Side-chain variation in a nanobody designed against bacterial peptidase M15

The starting design was a 125-residue nanobody (VHH) modelled against a largely helical face of a bacterial peptidase M15. All structures and binding effects described here came from computation rather than measurement.

Target sequence: MLESDFWEFIEYFKQQEFDCKCGCNTNNISEKLVRQLNNARFISGYSFKINSACRCENHNVSVGGSLDSSHKKGLAVDIAVVNSDMRYSILSTLIECGFSRIGIYKNFIHVDIDDDKPQDVIWYK

Starting nanobody, numbered sequentially along the chain: EVQLVESGGRLVRTGGSLRLSCAASGYTFRNYIYGWFRQAPGKEREVVAAIYSGRDRTWYADSVKGRFTISRDNAKNTVYLQMNSLKPEDTAVYYCARLTDPSKDILSASGYDYWGQGTQVTVSS

Structure prediction before any mutation:
């Protein structure tokens, strides 16, 4: 769990936004991921609603997450997307901010910084 | 090599106005975050405003909100800081800086990799 003084330097997100959604309060979010997201939020001008970030083992199973999910490692977030303009702006901004793993889903964009997985990839579902 | 050169610092009276300029040369100007920082005697450098030169996105410290305006002229490769309603506590050396790595902290001096030499602003009673 990141220290409270780290969050003083993060303009656009609060620590609780990255908590596991099951209510267990697991939060192993990566410092690098939060900084990159903060910059992306600044550039895009859209508020990023975090649909999912850190996941404990039980929650990952309950939502159908993979055994090696980057969410369990604190290396991934799912960002809500409600229309085509928002999707374009968020996607282009994530690429500009150096994210190299991006998943496009109907109602959200997945992004992660998991170095154990293939890089420079965009997928869709 | 990127070079940043500030100009426009001078002595002004309380309530006065001043515009600082930051000319960027060397490599490309667009699609970077530029920040204005200030350093009063005996204090650390602090960010006062930031701009993403590729889009119309700005950020301001609470201490300068409503009084300072950061802007850019991409044709001239220049970032400006318009300072209005100046106060004695605005007295400082003002630095222009560029953040190249999109994963770095936009609100901390440690995130910025190119710096100007600074220009002195002094606000008298």
């Amino acid at each position: 769990m990141l220290e409270s003084d780290f969050w003083e330097f993060i303009e656009y997100f609060k620590q609780q936004e990255f908590d596991c959604k099951c209510g267990c309060n697991t939060n192993n979010i990566s410092e690098k991921l939060v900084r990159q997201l903060n910059n992306a939020r600044f550039i895009s001008g859209y508020s990023f609603k975090i649909n999912s970030a850190c996941r404990c083992e039980n929650h990952n199973v309950s939502v159908g997450g993979s055994l090696d999910s980057s969410h369990k490692k604190g290396l991934a977030v799912d960002i809500a997307v409600v229309n085509s303009d928002m999707r374009y702006s968020i996607l282009s901004t994530l690429i500009e901010c150096g994210f190299s793993r991006i998943g496009i889903y109907k109602n959200f964009i997945h992004v992660d910084i998991d170095d154990d997985k293939p890089q420079d990839v965009i997928w869709y579902k | 090599e990127v070079q940043l050169v500030e100009s426009g610092g001078r002595l002004v009276r309380t309530g006065g106005s001043l515009r600082l300029s930051c000319a960027a040369s060397g490599y490309t100007f667009r699609n970077y975050i530029y920040g204005w920082f200030r350093q009063a005697p005996g204090k650390e450098r602090e960010v006062v405003a930031a701009i993403y030169s590729g889009r119309d996105r700005t950020w301001y410290a609470d201490s300068v909100k409503g009084r300072f305006t950061i802007s850019r002229d991409n044709a001239k490769n220049t970032v400006y800081l318009q300072m209005n309603s100046l106060k004695p506590e605005d007295t400082a050396v003002y630095y222009c800086a560029r953040l190249t790595d999109p994963s770095k902290d936009i609100l901390s001096a440690s995130g910025y990799d190119y710096w100007g030499q600074g220009t002195q602003v002094t606000v008298s009673s």

The interface centred on the target's helical F42, against which binder I33 (CDR1), Y52 and W59 (CDR2) and I106 (CDR3) gathered. On one side, binder Y52 and R55 made polar contacts with target E96. On the other, CDR3 lay against target F9, E11 and R35, and its backbone hydrogen-bonded to target N39. Each step was compared with its parent, the best design up to that point.

1. Together, A50→I and D105→T pushed predicted binding downward. In the parent, A50 in CDR2 only grazed target F42, while D105 lay against target F9 and formed a salt bridge with R35. Threonine could not supply that charge pair, but the variant had no reliable modelled structure, so the cause remained open.

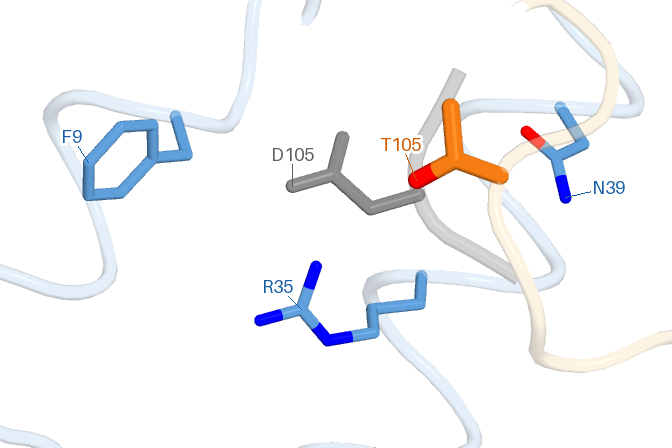
Binder D105→T beside target F9, R35 and N39, with the old side chain in gray, the new one in orange and target residues in blue. Throughout, dashed lines are the polar contacts of just the one model drawn; the text goes by what most predictions agree on, which may be fewer bonds.

2. In the variant with I33→Y, P102→R, I106→L and L107→V, the predicted association was weaker than in the parent. Both isoleucines had touched target F42, while P102 had met target C97 and L107 target E11. Reshaping so much nonpolar surface may have spoiled the fit, although the new contacts could not be established.

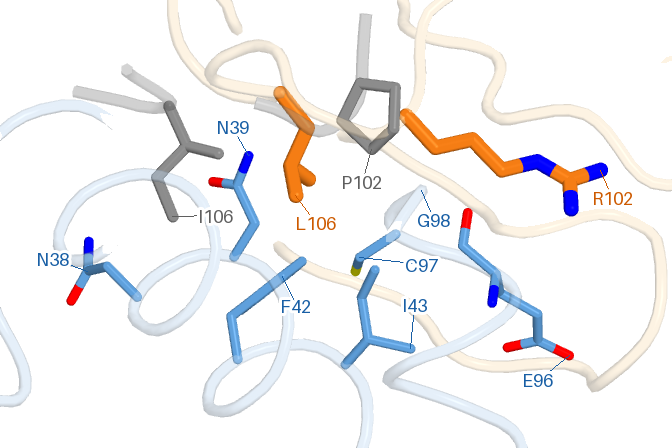
Binder P102→R and I106→L with target N39, F42, I43 and C97.

3. The computed verdict on Y52→N, R55→Y, S103→Y and D105→I was a loss. The mutations removed the charges behind the salt bridges from binder R55 to target E96 and from binder D105 to target R35, along with the Y52 ring. The complex could not be modelled with confidence, and no single mutation could be blamed.

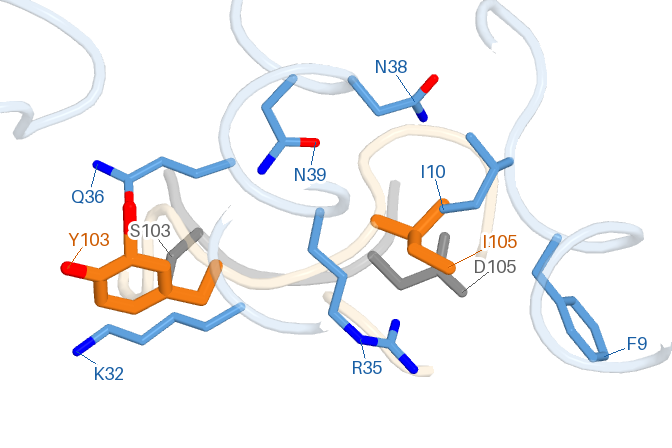
Binder S103→Y and D105→I with target F9, R35 and Q36.

4. Relative to the parent, the variant with R55→S and L107→Y was predicted to bind worse. Besides pairing with target E96, R55 had rested on target I43 and hydrogen-bonded to S92. Serine was probably too short to do the same, but the variant's placement was uncertain, and the bulkier residue at binder position 107 may also have mattered.

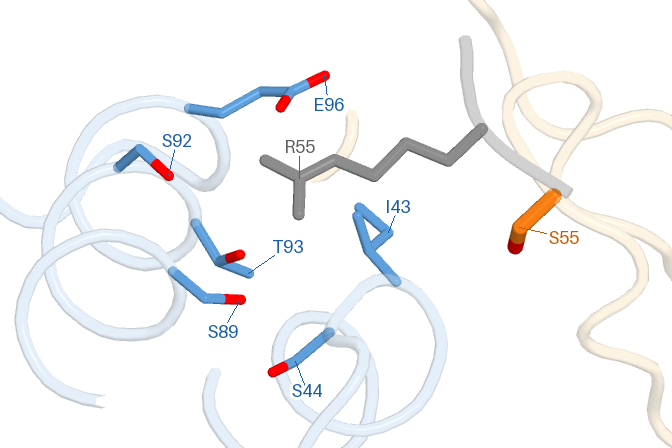
Binder R55→S with target I43, S92 and E96.

5. In the modelled complex, the variant with R57→E and D105→F bound far more favorably and became the parent. In CDR2, R57 had hydrogen-bonded to the backbone of target I43 and S44, whereas E57 only leaned on target F42. F105 exchanged the aspartate's salt bridge for packing against target F6, F9, I10 and R35. An aromatic ring plausibly suited this largely nonpolar patch better than a carboxylate, though neither mutation was tested alone.

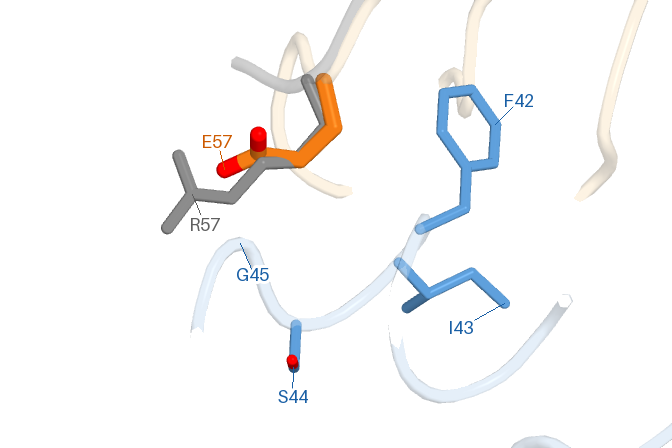
Binder R57→E with target F42, I43, S44 and G45.

6. Carrying K104→S and F105→M, the binder formed a weaker predicted interaction than the parent. Binder position 104 kept its backbone hydrogen bond to target N39. M105 still reached target F6, F9 and R35 but not I10, suggesting that a flexible chain filled the patch less well than a flat ring.

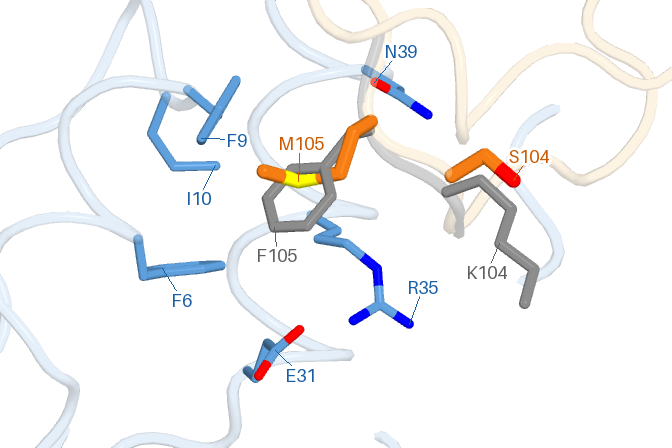
Binder F105→M and K104→S with target F6, F9, I10, R35 and N39.

7. Jointly, S53→V, E57→R, P102→L and S103→R pushed predicted binding upward, and all four were carried forward. L102 kept the proline's contacts with target N39 and C97 and extended onto I43 and E96. R57 recovered its hydrogen bonds to the target backbone, R103 traded target K32 for G98, and V53 in CDR2 made no lasting contact. Broader packing by leucine may have helped, but its share could not be separated.

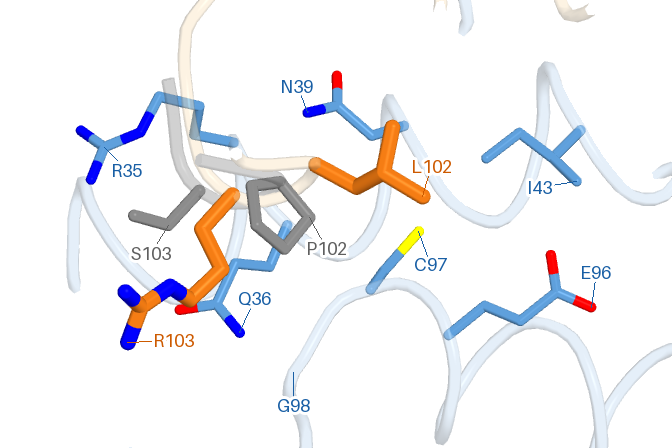
Binder P102→L and S103→R with target Q36, N39, I43, E96, C97 and G98.

8. With Y52→A, R55→F, F105→W and I106→T, the computed association was far weaker than in the parent. Neither alanine nor phenylalanine could reproduce the polar contacts with target E96, and threonine offered target F42 less nonpolar surface than isoleucine had. These explanations remained conjectural, since no dependable binding geometry emerged.

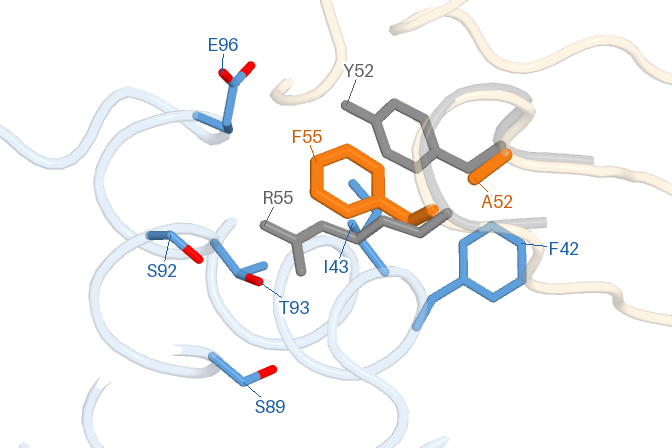
Binder R55→F and Y52→A with target F42, I43, S92 and E96.

9. The prediction for R57→I with L107→H was a loss of binding. I57 touched only target F42, giving up the hydrogen bonds to the target backbone, while H107 contacted target E11 instead of F9. Binder R55 and L102 also drew away from target I43, so thinner packing around that residue may have contributed.

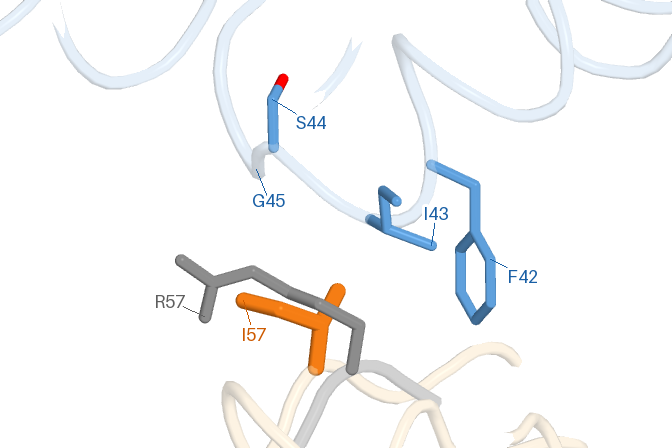
Binder R57→I with target F42, I43, S44 and G45.

10. Relative to the parent, the variant with R57→E and K104→Q was expected to bind about equally well, and the parent was retained. E57 lay against target F42 and I43 without the arginine's hydrogen bonds, and Q104 preserved the backbone bond to target N39. The hydrogen bonds of R57 therefore appeared dispensable, at least alongside Q104.

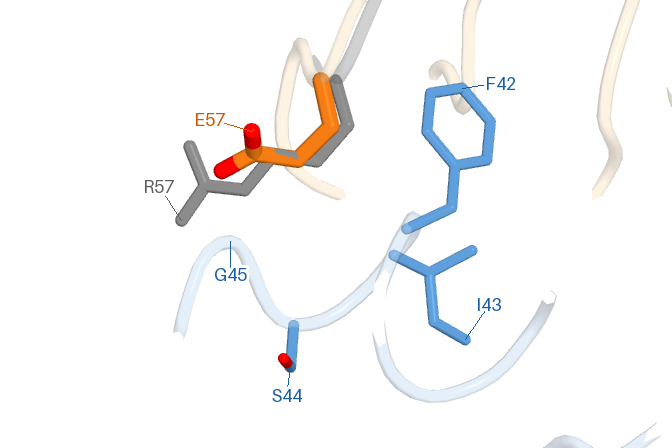
Binder R57→E with target F42, I43, S44 and G45.

11. In the modelled complex, the variant with A50→M and R103→Q bound more favorably and replaced the parent. M50 settled against target F42, which alanine had scarcely reached. Q103 kept the arginine's contacts with target R35, Q36 and G98. Fuller burial of the target ring was a plausible explanation, although removing a positive charge near target R35 could also have helped.

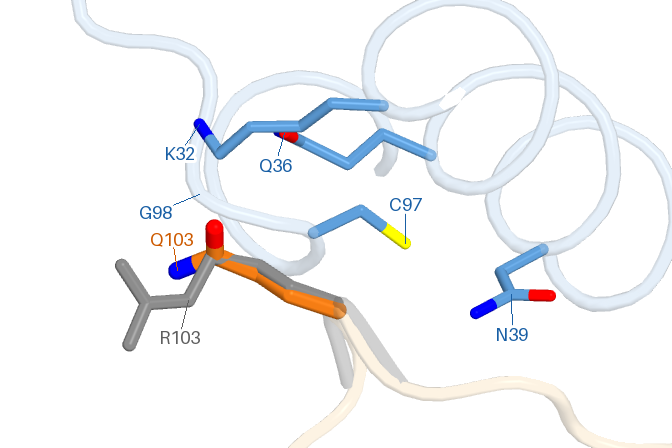
Binder R103→Q with target K32, Q36 and G98.

12. Carrying R57→K and F105→P, the binder formed a weaker computed interaction than the parent. K57 stayed against target F42 and I43 but made no hydrogen bonds to the target backbone. P105 retained target R35 while losing F6 and F9. Given the tolerance at binder position 57 in step 10, the lost aromatic packing seemed the likelier cause.

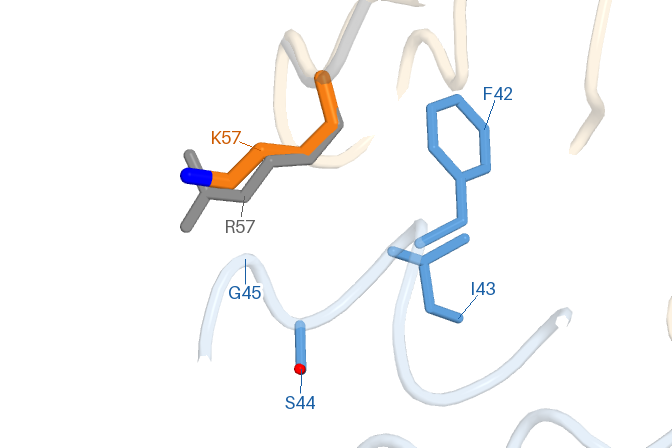
Binder R57→K with target F42, I43, S44 and G45.

13. Together, I33→S and M50→L pushed predicted binding sharply downward. L50 still touched target F42, but the small, polar S33 had no stable contact. Binder R57 also left target F42, and binder W59 lost its hydrogen bond to target E11. The pattern suggested that I33, perhaps with M50, had helped hold the surrounding cluster in place.

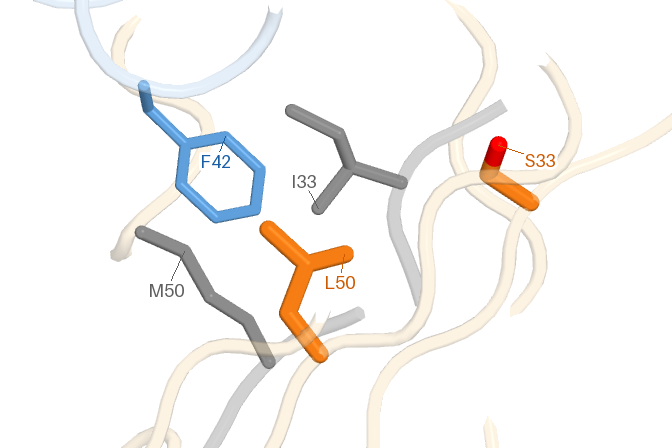
Binder M50→L and I33→S with target F42.

14. In the variant with Q103→R and F105→P, predicted binding was weaker than in the parent. R103 remained against target Q36 and G98 but lacked the backbone hydrogen bond to R35, and P105 again missed target F6 and F9. Since R103 had made that bond in step 7, proline may also have altered the neighbouring CDR3 backbone.

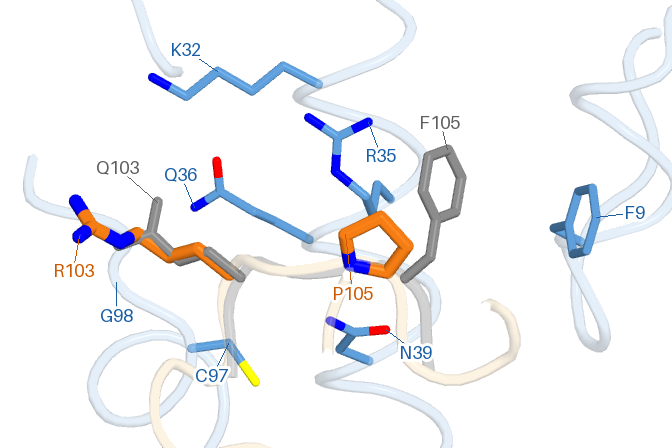
Binder Q103→R and F105→P with target F9, R35, Q36 and G98.

15. The computed verdict on L102→R, K104→R, I106→R and S108→T was a large loss. R102 added a hydrogen bond to the backbone of target E96, and R106 formed a salt bridge with target E11, but binder W59 lost its hold on E11. Placing charges against the nonpolar target F42 and I43 probably cost more than the new polar contacts returned, though the mutations were not separated.

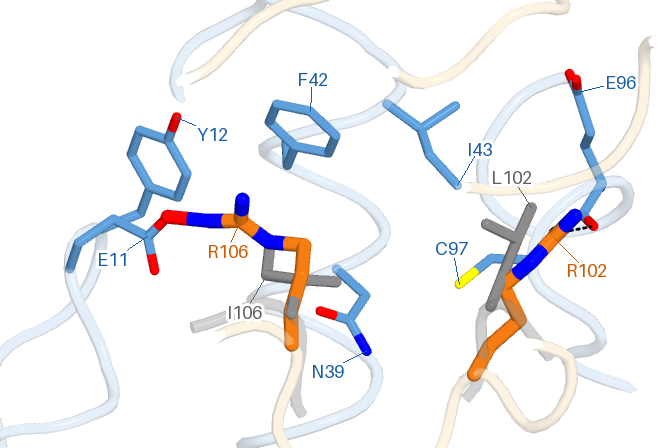
Binder L102→R and I106→R with target E11, F42, I43 and E96.

16. Relative to the parent, the variant with F29→S, Q103→R, K104→Q and F105→P was predicted to bind worse. Binder position 29 in CDR1 made no persistent contact before or after, and Q104 kept the backbone bond to target N39. As in step 14, the packing against target F6 and F9 and the hydrogen bond to target R35 disappeared, suggesting a shared cause.

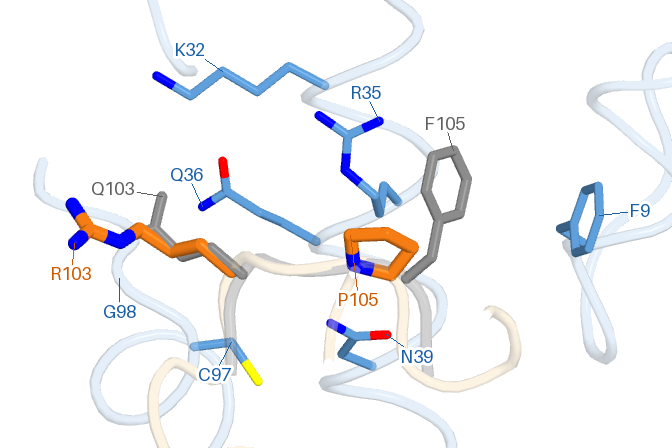
Binder Q103→R and F105→P with target F9, R35, Q36 and N39.

17. In the calculations, the variant with Y52→S and L107→I bound far less favorably than the parent. Y52 had covered target F42 and I43 while hydrogen-bonding to E96, and L107 had touched target F9 and E11. Serine kept a hydroxyl but lacked the ring and its reach, making it the likelier cause, although no trustworthy structure was available to check this.

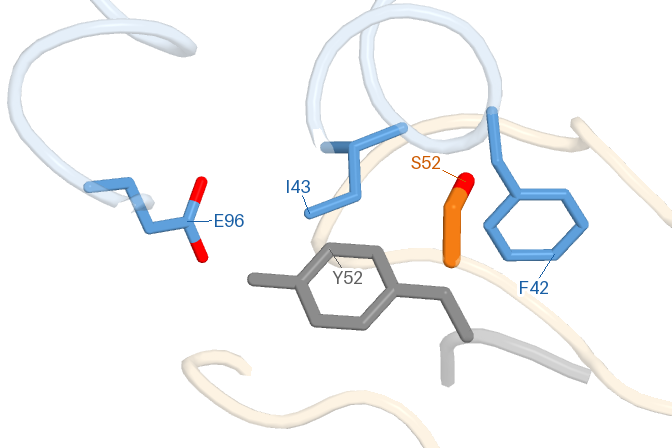
Binder Y52→S with target F42, I43 and E96.

The best design overall was that of step 11, which had a confidently modelled interface and was predicted to bind far better than the start. Its net mutations were A50→M, S53→V, P102→L, S103→Q and D105→F.

Final sequence: EVQLVESGGRLVRTGGSLRLSCAASGYTFRNYIYGWFRQAPGKEREVVAMIYVGRDRTWYADSVKGRFTISRDNAKNTVYLQMNSLKPEDTAVYYCARLTDLQKFILSASGYDYWGQGTQVTVSS

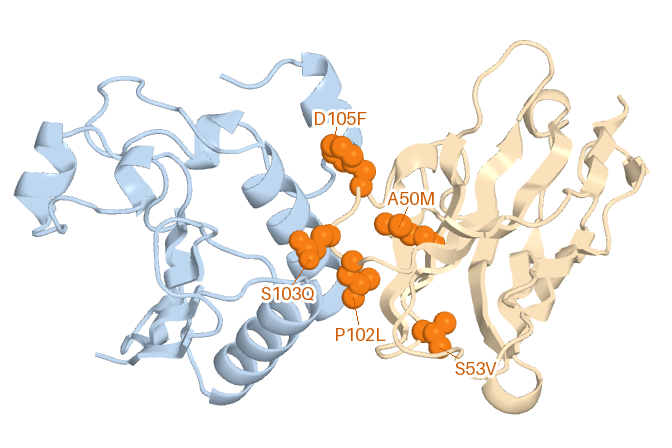
The whole final complex, with the target in pale blue, the binder in pale orange and the side chains that differ from the start as orange spheres.

Because mutations always came in groups, the preferences at individual positions remained inferences. The predictions favored a nonpolar enclosure of target F42 and I43, built from binder I33, M50, Y52, W59, L102 and I106. They also favored phenylalanine at binder position 105 against target F6 and F9, with binder L107 and S108 alongside. Polar contacts bordered this core: binder Y52 and R55 engaged target E96, binder W59 bonded to target E11, and the CDR3 backbone bonded to target R35 and N39. There was more latitude at binder positions 57 and 104, where glutamate and glutamine together served about as well as arginine and lysine. The predictions disfavored variants with small residues at binder positions 33 or 52, without arginine at 55, with proline or methionine at 105, or with arginines at 102 and 106, even when these added polar contacts.